Mutating a minibinder against a Naiadarchaeales serine hydrolase family protein

The target is a serine hydrolase family protein from unclassified Candidatus Naiadarchaeales, or possibly one domain of it.

Target sequence: MNFLILHGYGGYPNENWFPWIKKELEKLGHTVEVPQLPESEKPDLGKWMDEVAKYDEIFGGDLIIIGHSMGVTLGLRKLETIENPIKAFISVAGFAEKLDSRYDKVVKTFMETQFDWEKIKQNCKSFYVYQSDNDSYVPVQAGEKLSKNLGAEFILVKNAGHFNSFAGYNKFESLLEKIKTIL

Starting binder sequence: SEELKKYFLEELEEARKEFEKAGAPELFEKQRKFMYKQKDRSGSPEEISYAVRNAVRDVLAPYNPDYQ

Modelled complex:
Amino acid sequence: MNFLILHGYGGYPNENWFPWIKKELEKLGHTVEVPQLPESEKPDLGKWMDEVAKYDEIFGGDLIIIGHSMGVTLGLRKLETIENPIKAFISVAGFAEKLDSRYDKVVKTFMETQFDWEKIKQNCKSFYVYQSDNDSYVPVQAGEKLSKNLGAEFILVKNAGHFNSFAGYNKFESLLEKIKTIL
Amino acid sequence: SEELKKYFLEELEEARKEFEKAGAPELFEKQRKFMYKQKDRSGSPEEISYAVRNAVRDVLAPYNPDYQ
Repeated sequence: MNFLILHGYGGYPNENWFPWIKKELEKLGHTVEVPQLPESEKPDLGKWMDEVAKYDEIFGGDLIIIGHSMGVTLGLRKLETIENPIKAFISVAGFAEKLDSRYDKVVKTFMETQFDWEKIKQNCKSFYVYQSDNDSYVPVQAGEKLSKNLGAEFILVKNAGHFNSFAGYNKFESLLEKIKTIL
Repeated sequence: SEELKKYFLEELEEARKEFEKAGAPELFEKQRKFMYKQKDRSGSPEEISYAVRNAVRDVLAPYNPDYQ
């Protein structure tokens, strides 16, 4: 299988659980890509989409996308554009709307058009949404709305914060076990 | 490397100033240990900068709604 892991605002490939899950999936014989999205503290849809386009050759039935935070939003925008449906899309602390917060300026270019949920659902076979009940960035309601729009399996994790290193997520063992059930 | 170590110490001092400016110097001391752990996972000056800024944001954004 191919995996594409998309970081969020201010993110980088070696943060959070990304290097850990990459190593675990590679031990199982999979290929894992964790690109550095350009200027991650000034997210821009056009620039981020250009970076993801470098991976177009892996898009198809053998791809699982895992997004964290704004990486989910990027992944949704990519799913609006592809020709070959992917196997699965996993949202970790994701959202698809402005959150009425200081971060609305950060997400602006990603939110200028409505999401084409029908196209997104045509381009991916299954959807999974991980949300925390105490995320200080993303209200749980945003994750619930995302899950409803995707027809996703919704997985609520108590006290997971933003699923980042600060919340103790240098590993994400239950995500790895879920991935094994998808494969 | 010694080069990455010097860069980290500069980022750490800027973070300390951010906490002082926010009126929360005690929260810097609490977060400083975490920032050192994140430095150990970073492989470039850019990643160090992101890691320190994220650690500051994780604490100061909820604490001070005016923090950018």

All structures and binding outcomes here are computational predictions, and none comes from an assay.

The first design carries Phe34Ser, in helix 2 of the binder, and its predicted interaction with the target suffers greatly. Phe34 lies against the target's Ser165 and Phe166, whereas the serine variant cannot be placed on the target with confidence. A small polar side chain probably leaves bare the surface that the ring covered. The starting design remains the running best.

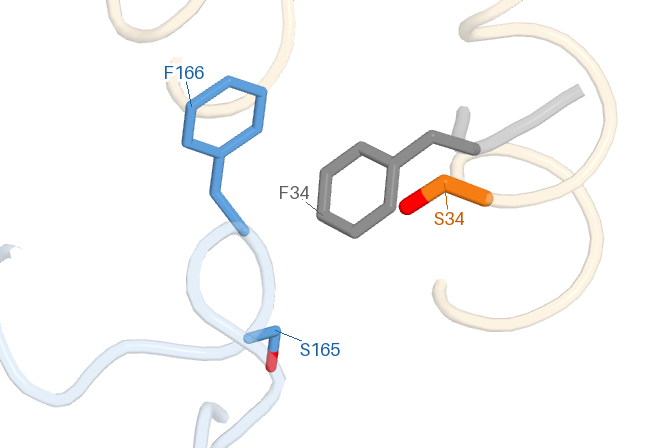
Phe34Ser beside target Ser165 and Phe166, with the old side chain in gray, the new one in orange and target residues in blue. These views use one predicted model apiece and draw its polar contacts as dashes; the description keeps to bonds found in a majority of the models.

Our calculations indicate that Arg57Tyr, in helix 3, strongly disfavors complex formation. Arg57 hydrogen-bonds to the target's Tyr9 and rests among Tyr9, Tyr103 and Tyr137; with tyrosine, no reliable binding mode emerges. A rigid ring may be unable to follow the path of a flexible, positively charged arginine between these aromatic residues. The mutation is dropped.

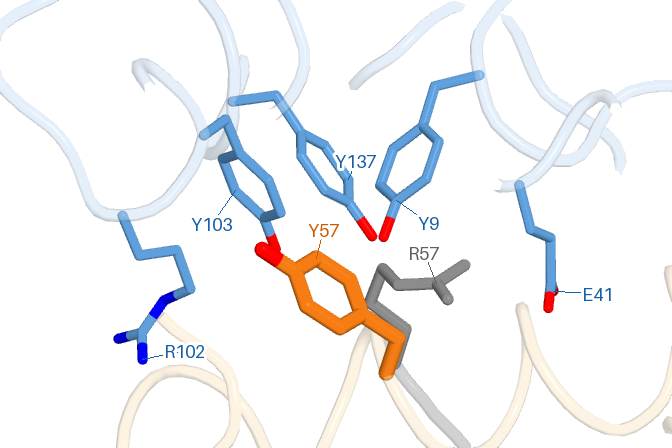
Arg57Tyr, laid onto the earlier design's pose, with target Tyr9, Glu41, Arg102, Tyr103 and Tyr137.

With Arg57Glu, the modelled grip on the target loosens sharply. The complex becomes too uncertain to assign contacts. Glutamate is shorter than arginine and opposite in charge, which likely suits neither the faces of the target's tyrosine rings nor its nearby Glu41. Arg57 stays.

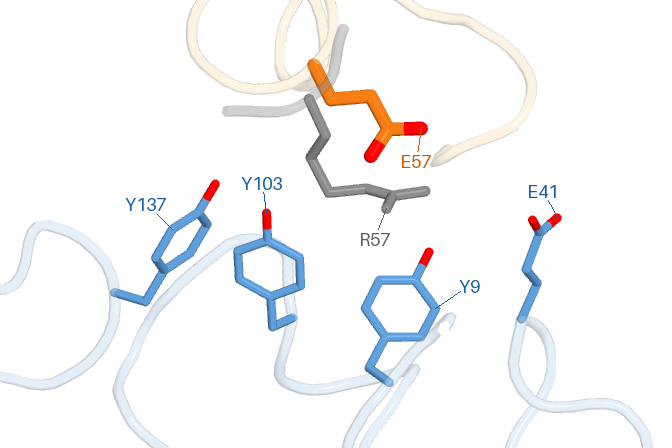
Arg57Glu with target Tyr9, Glu41, Tyr103 and Tyr137.

What happens to predicted binding with Phe34Ile is that it goes far down. Nothing dependable replaces the ring's contacts with target Ser165 and Phe166, as the variant has no well-defined placement. Isoleucine is hydrophobic but short and branched next to the backbone, so reach and shape seem to matter here too. The running best is still the starting design.

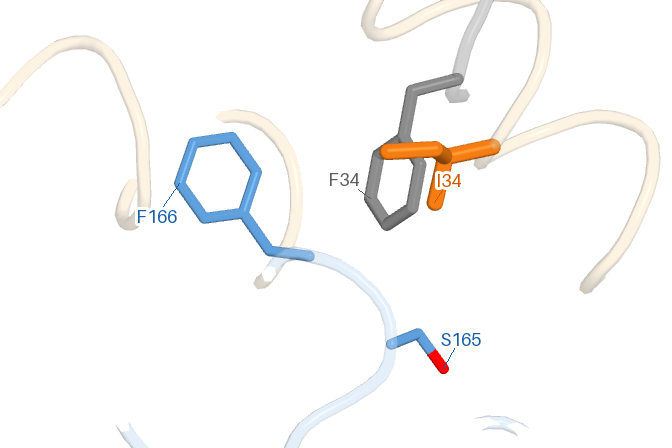
Phe34Ile with target Ser165 and Phe166.

The computed interaction between the target and the Asp66Ala variant suffers badly. Asp66, in the binder's C-terminal loop, only grazes target Arg102, and alanine makes no lasting contact. Elsewhere, binder Gln31 leaves target Phe166, and binder Arg57 loses its hydrogen bond to Tyr9 and its contact with Tyr137. The aspartate may help position the loop or offset the charge of Arg102, but its own faint contact does not explain so large a loss. Asp66 is kept.

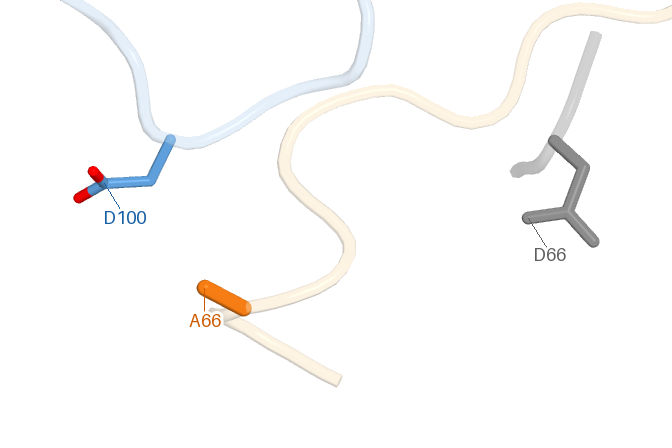
Asp66Ala near target Asp100, with the old binder laid onto the new pose.

Calculations indicate that Gln68Ile, at the binder's C-terminus, favors complex formation. Glutamine has no persistent contact with the target. Isoleucine nestles against the target's Tyr9, Arg102, Tyr103 and Lys105, and its backbone hydrogen-bonds to Tyr9. Tyrosine rings and the aliphatic stems of arginine and lysine offer a good surface for a nonpolar side chain, which plausibly anchors the end of the chain. This design becomes the running best, and Ile68 is carried forward.

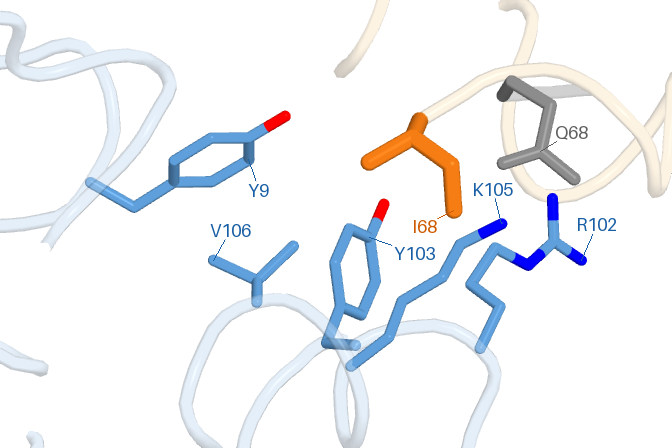
Gln68Ile with target Tyr9, Arg102, Tyr103, Lys105 and Val106.

The predicted grip of the Asn54Leu variant loosens drastically. Asn54, in helix 3, hydrogen-bonds to the backbone of target Gly10, while the leucine variant finds no convincing position on the target. Leucine is of similar size but cannot make that bond, so it would probably cover a polar backbone group without giving it a partner. The running best keeps Asn54.

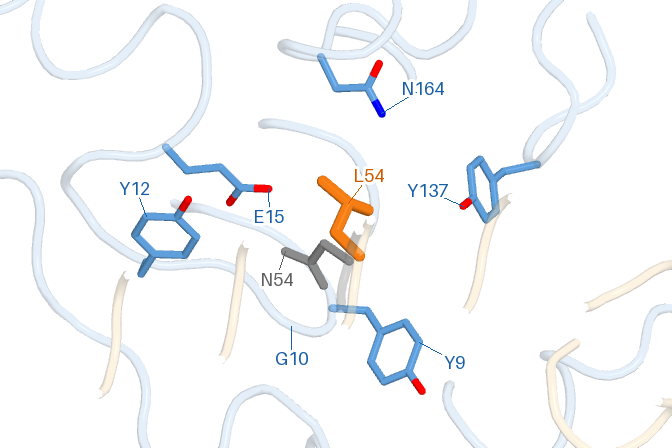
Asn54Leu, laid onto the earlier design's pose, with target Tyr9, Gly10, Tyr12, Glu15, Tyr137 and Asn164.

With Asp58Leu, expected binding goes steeply down. Asp58, one helical turn beyond Asn54, hydrogen-bonds to target Tyr137 and touches Phe166. With leucine, the arrangement of the complex is unresolved. Despite the aromatic neighbors, this site appears to need the carboxylate, a good acceptor for a tyrosine hydroxyl, more than extra nonpolar surface. The mutation is set aside.

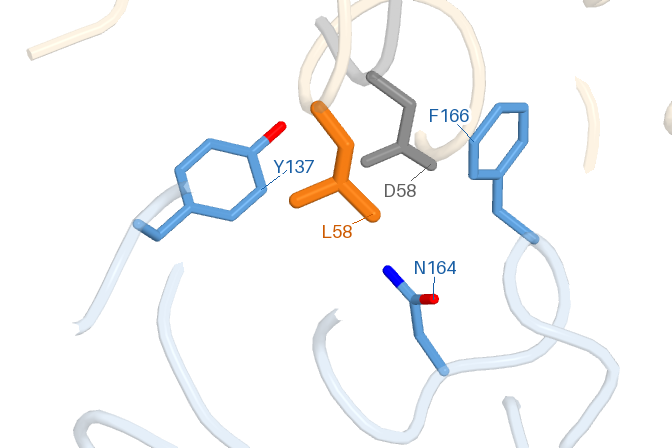
Asp58Leu with target Tyr137, Asn164 and Phe166.

The modelled interaction between the target and the Tyr50Arg variant is essentially unaffected. Tyr50, in helix 3, leans on target Tyr12 and Glu41. Arginine keeps the Tyr12 contact, gives up Glu41 and hydrogen-bonds to the target's Gln36 and Ser40. The new polar bonds may just compensate for the lost packing. The Gln68Ile design remains the running best.

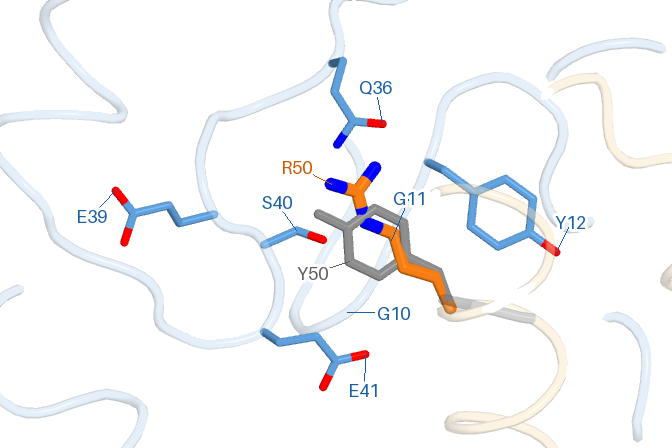
Tyr50Arg with target Gly10, Gly11, Tyr12, Gln36, Glu39, Ser40 and Glu41.

Our calculations indicate that Phe34Leu disfavors complex formation. Leucine still meets target Ser165 and Phe166, as phenylalanine does, but binder Arg57 slips away from Tyr137. Leucine preserves a recognizable complex where serine and isoleucine did not, though those were tried before Ile68 was present. It probably covers the patch less fully than a flat ring, and it is not retained.

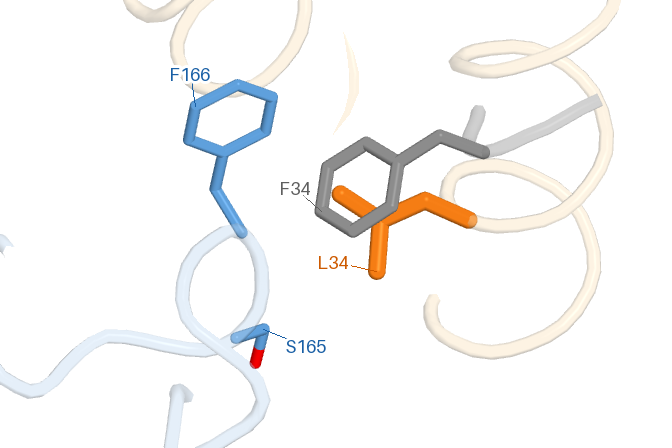
Phe34Leu with target Ser165 and Phe166.

The computed grip of the Arg57Val variant on the target loosens markedly. In the running best, Arg57 sits against target Tyr9, Tyr103 and Tyr137 and forms a salt bridge with Glu41. Valine yields no trustworthy model of the complex. Short and uncharged, it can offer neither the reach nor the positive charge that this site seems to favor. Arg57 is left in place.

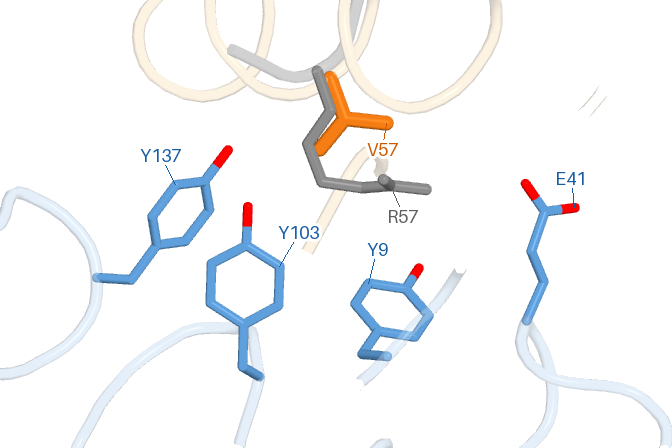
Arg57Val, laid onto the earlier design's pose, with target Tyr9, Glu41, Tyr103 and Tyr137.

What happens to predicted binding with Phe34Met is that it goes down. Methionine holds on to target Ser165 but loses Phe166, and a new hydrogen bond from binder Gln38 to target Tyr12 does not make up the difference. Serine, isoleucine, leucine and methionine all fall short at position 34, which suggests that a broad aromatic side chain is the best partner for Phe166. The running best is unchanged.

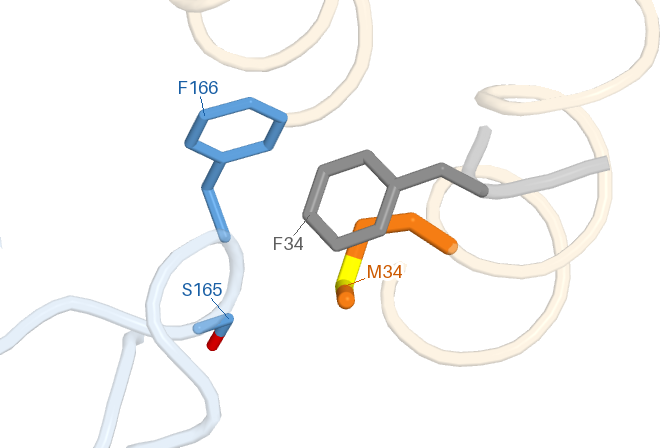
Phe34Met with target Ser165 and Phe166.

The predicted interaction between the target and the Arg57Ser variant suffers severely. In place of arginine's contacts with the target's tyrosines and Glu41, there is no credible bound arrangement. Aromatic, acidic, nonpolar and small polar replacements all fare much worse, so arginine's combination of length and positive charge is likely what counts. The mutation is discarded.

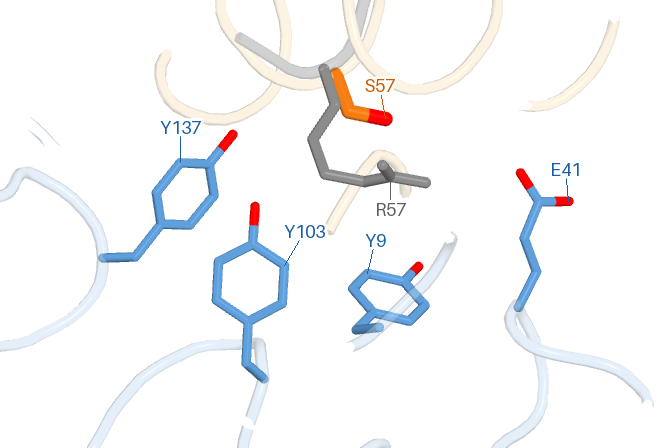
Arg57Ser, laid onto the earlier design's pose, with target Tyr9, Glu41, Tyr103 and Tyr137.

Calculations indicate that Tyr50Phe is roughly neutral toward complex formation. Phenylalanine lies against target Tyr12 and Glu41 just as tyrosine does, so the hydroxyl appears dispensable. Binder Arg57 loses its salt bridge with Glu41 at no evident cost, a hint that this bridge alone is not why arginine matters. The Gln68Ile design stays the running best.

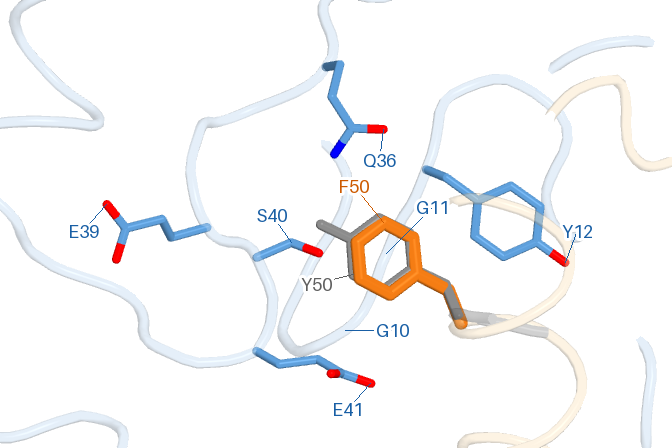
Tyr50Phe with target Gly10, Gly11, Tyr12, Gln36, Glu39, Ser40 and Glu41.

The modelled grip of the Tyr50Leu variant on the target tightens. Leucine retains the contacts with target Tyr12 and Glu41 and adds Gly10. Binder Gln38 gains a hydrogen bond to target Asn170, and the backbones of binder Arg57 and Asp58 gain bonds to target Tyr137. In exchange, binder Arg41 loses its hydrogen bonds to target Ser165 and Asn170, and binder Ala61 loses its backbone bond to target Arg102. More compact than tyrosine, phenylalanine or arginine, leucine may let helix 3 settle more snugly, although the gain cannot be assigned to any one contact. Leu50 joins Ile68 in the new running best.

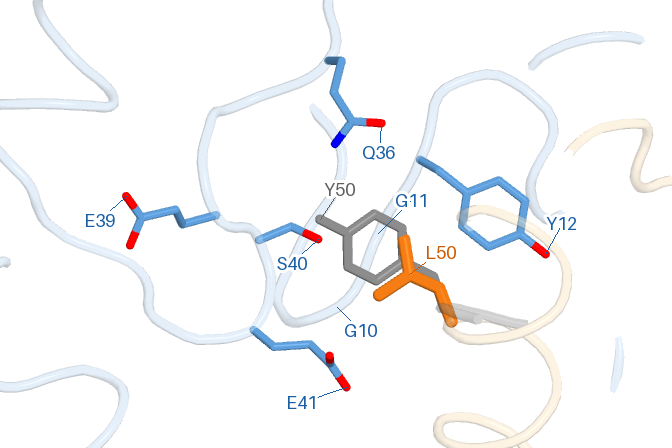
Tyr50Leu with target Gly10, Gly11, Tyr12, Gln36, Glu39, Ser40 and Glu41.

With Glu47Val, in helix 3, expected binding goes down. Glu47 touches target Tyr12 and Asn14 and hydrogen-bonds to the latter, whereas valine reaches only Tyr12. Binder Gln31 regains target Phe166 and binder Arg41 regains its bond to Asn170, but the Gln38 bond to Asn170, the Arg57 backbone bond to Tyr137 and the packing of binder Arg53 against target Glu41 are lost. A longer, polar side chain seems necessary to engage Asn14. Glu47 is kept.

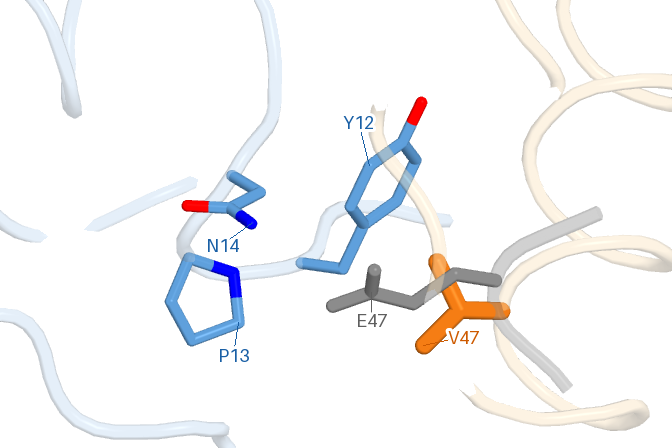
Glu47Val with target Tyr12, Pro13 and Asn14.

The best design overall combines Gln68Ile and Tyr50Leu. It is predicted to bind far better than the starting design, and its interface is modelled with confidence.

Final binder sequence: SEELKKYFLEELEEARKEFEKAGAPELFEKQRKFMYKQKDRSGSPEEISLAVRNAVRDVLAPYNPDYI

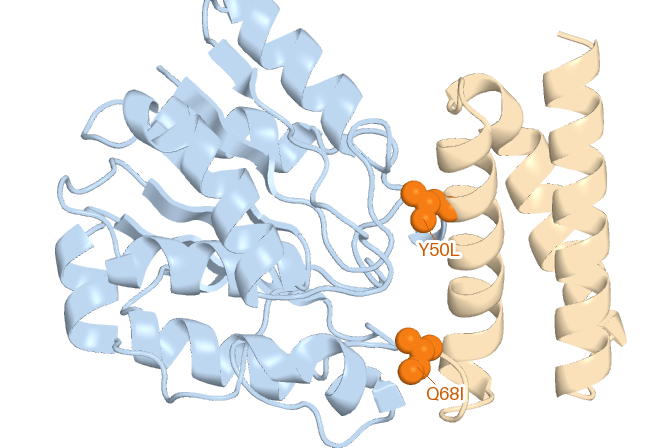
The whole final complex, with the target in pale blue, the binder in pale orange and the side chains that differ from the start as orange spheres.

Against this target, the predictions favor a binder whose helix 3 presents polar side chains to a tyrosine-rich surface. They favor arginine at 57 against target Tyr9, asparagine at 54 bonding to the Gly10 backbone and Glu15, aspartate at 58 bonding to Tyr137 and Asn164, and glutamate at 47 bonding to Asn14. The final model also has binder Arg53 in a salt bridge with target Glu41, and binder Gln38 and Arg41 bonding to target Asn170 and the backbones of Asn14 and Asn16, respectively, though these positions were not varied.

Around these, the predictions favor nonpolar side chains of the appropriate shape: phenylalanine at 34 against target Ser165 and Phe166, a compact leucine at 50 against Gly10, Tyr12 and Glu41, and isoleucine at 68 against Arg102 and Tyr103. Position 50 is forgiving, since tyrosine, phenylalanine and arginine do about equally well there. The predictions argue against replacing Arg57, giving up the ring at 34, or trading the hydrogen-bonding groups at 47, 54 and 58 for hydrocarbon. They also favor keeping Asp66, even though it makes almost no direct contact with the target.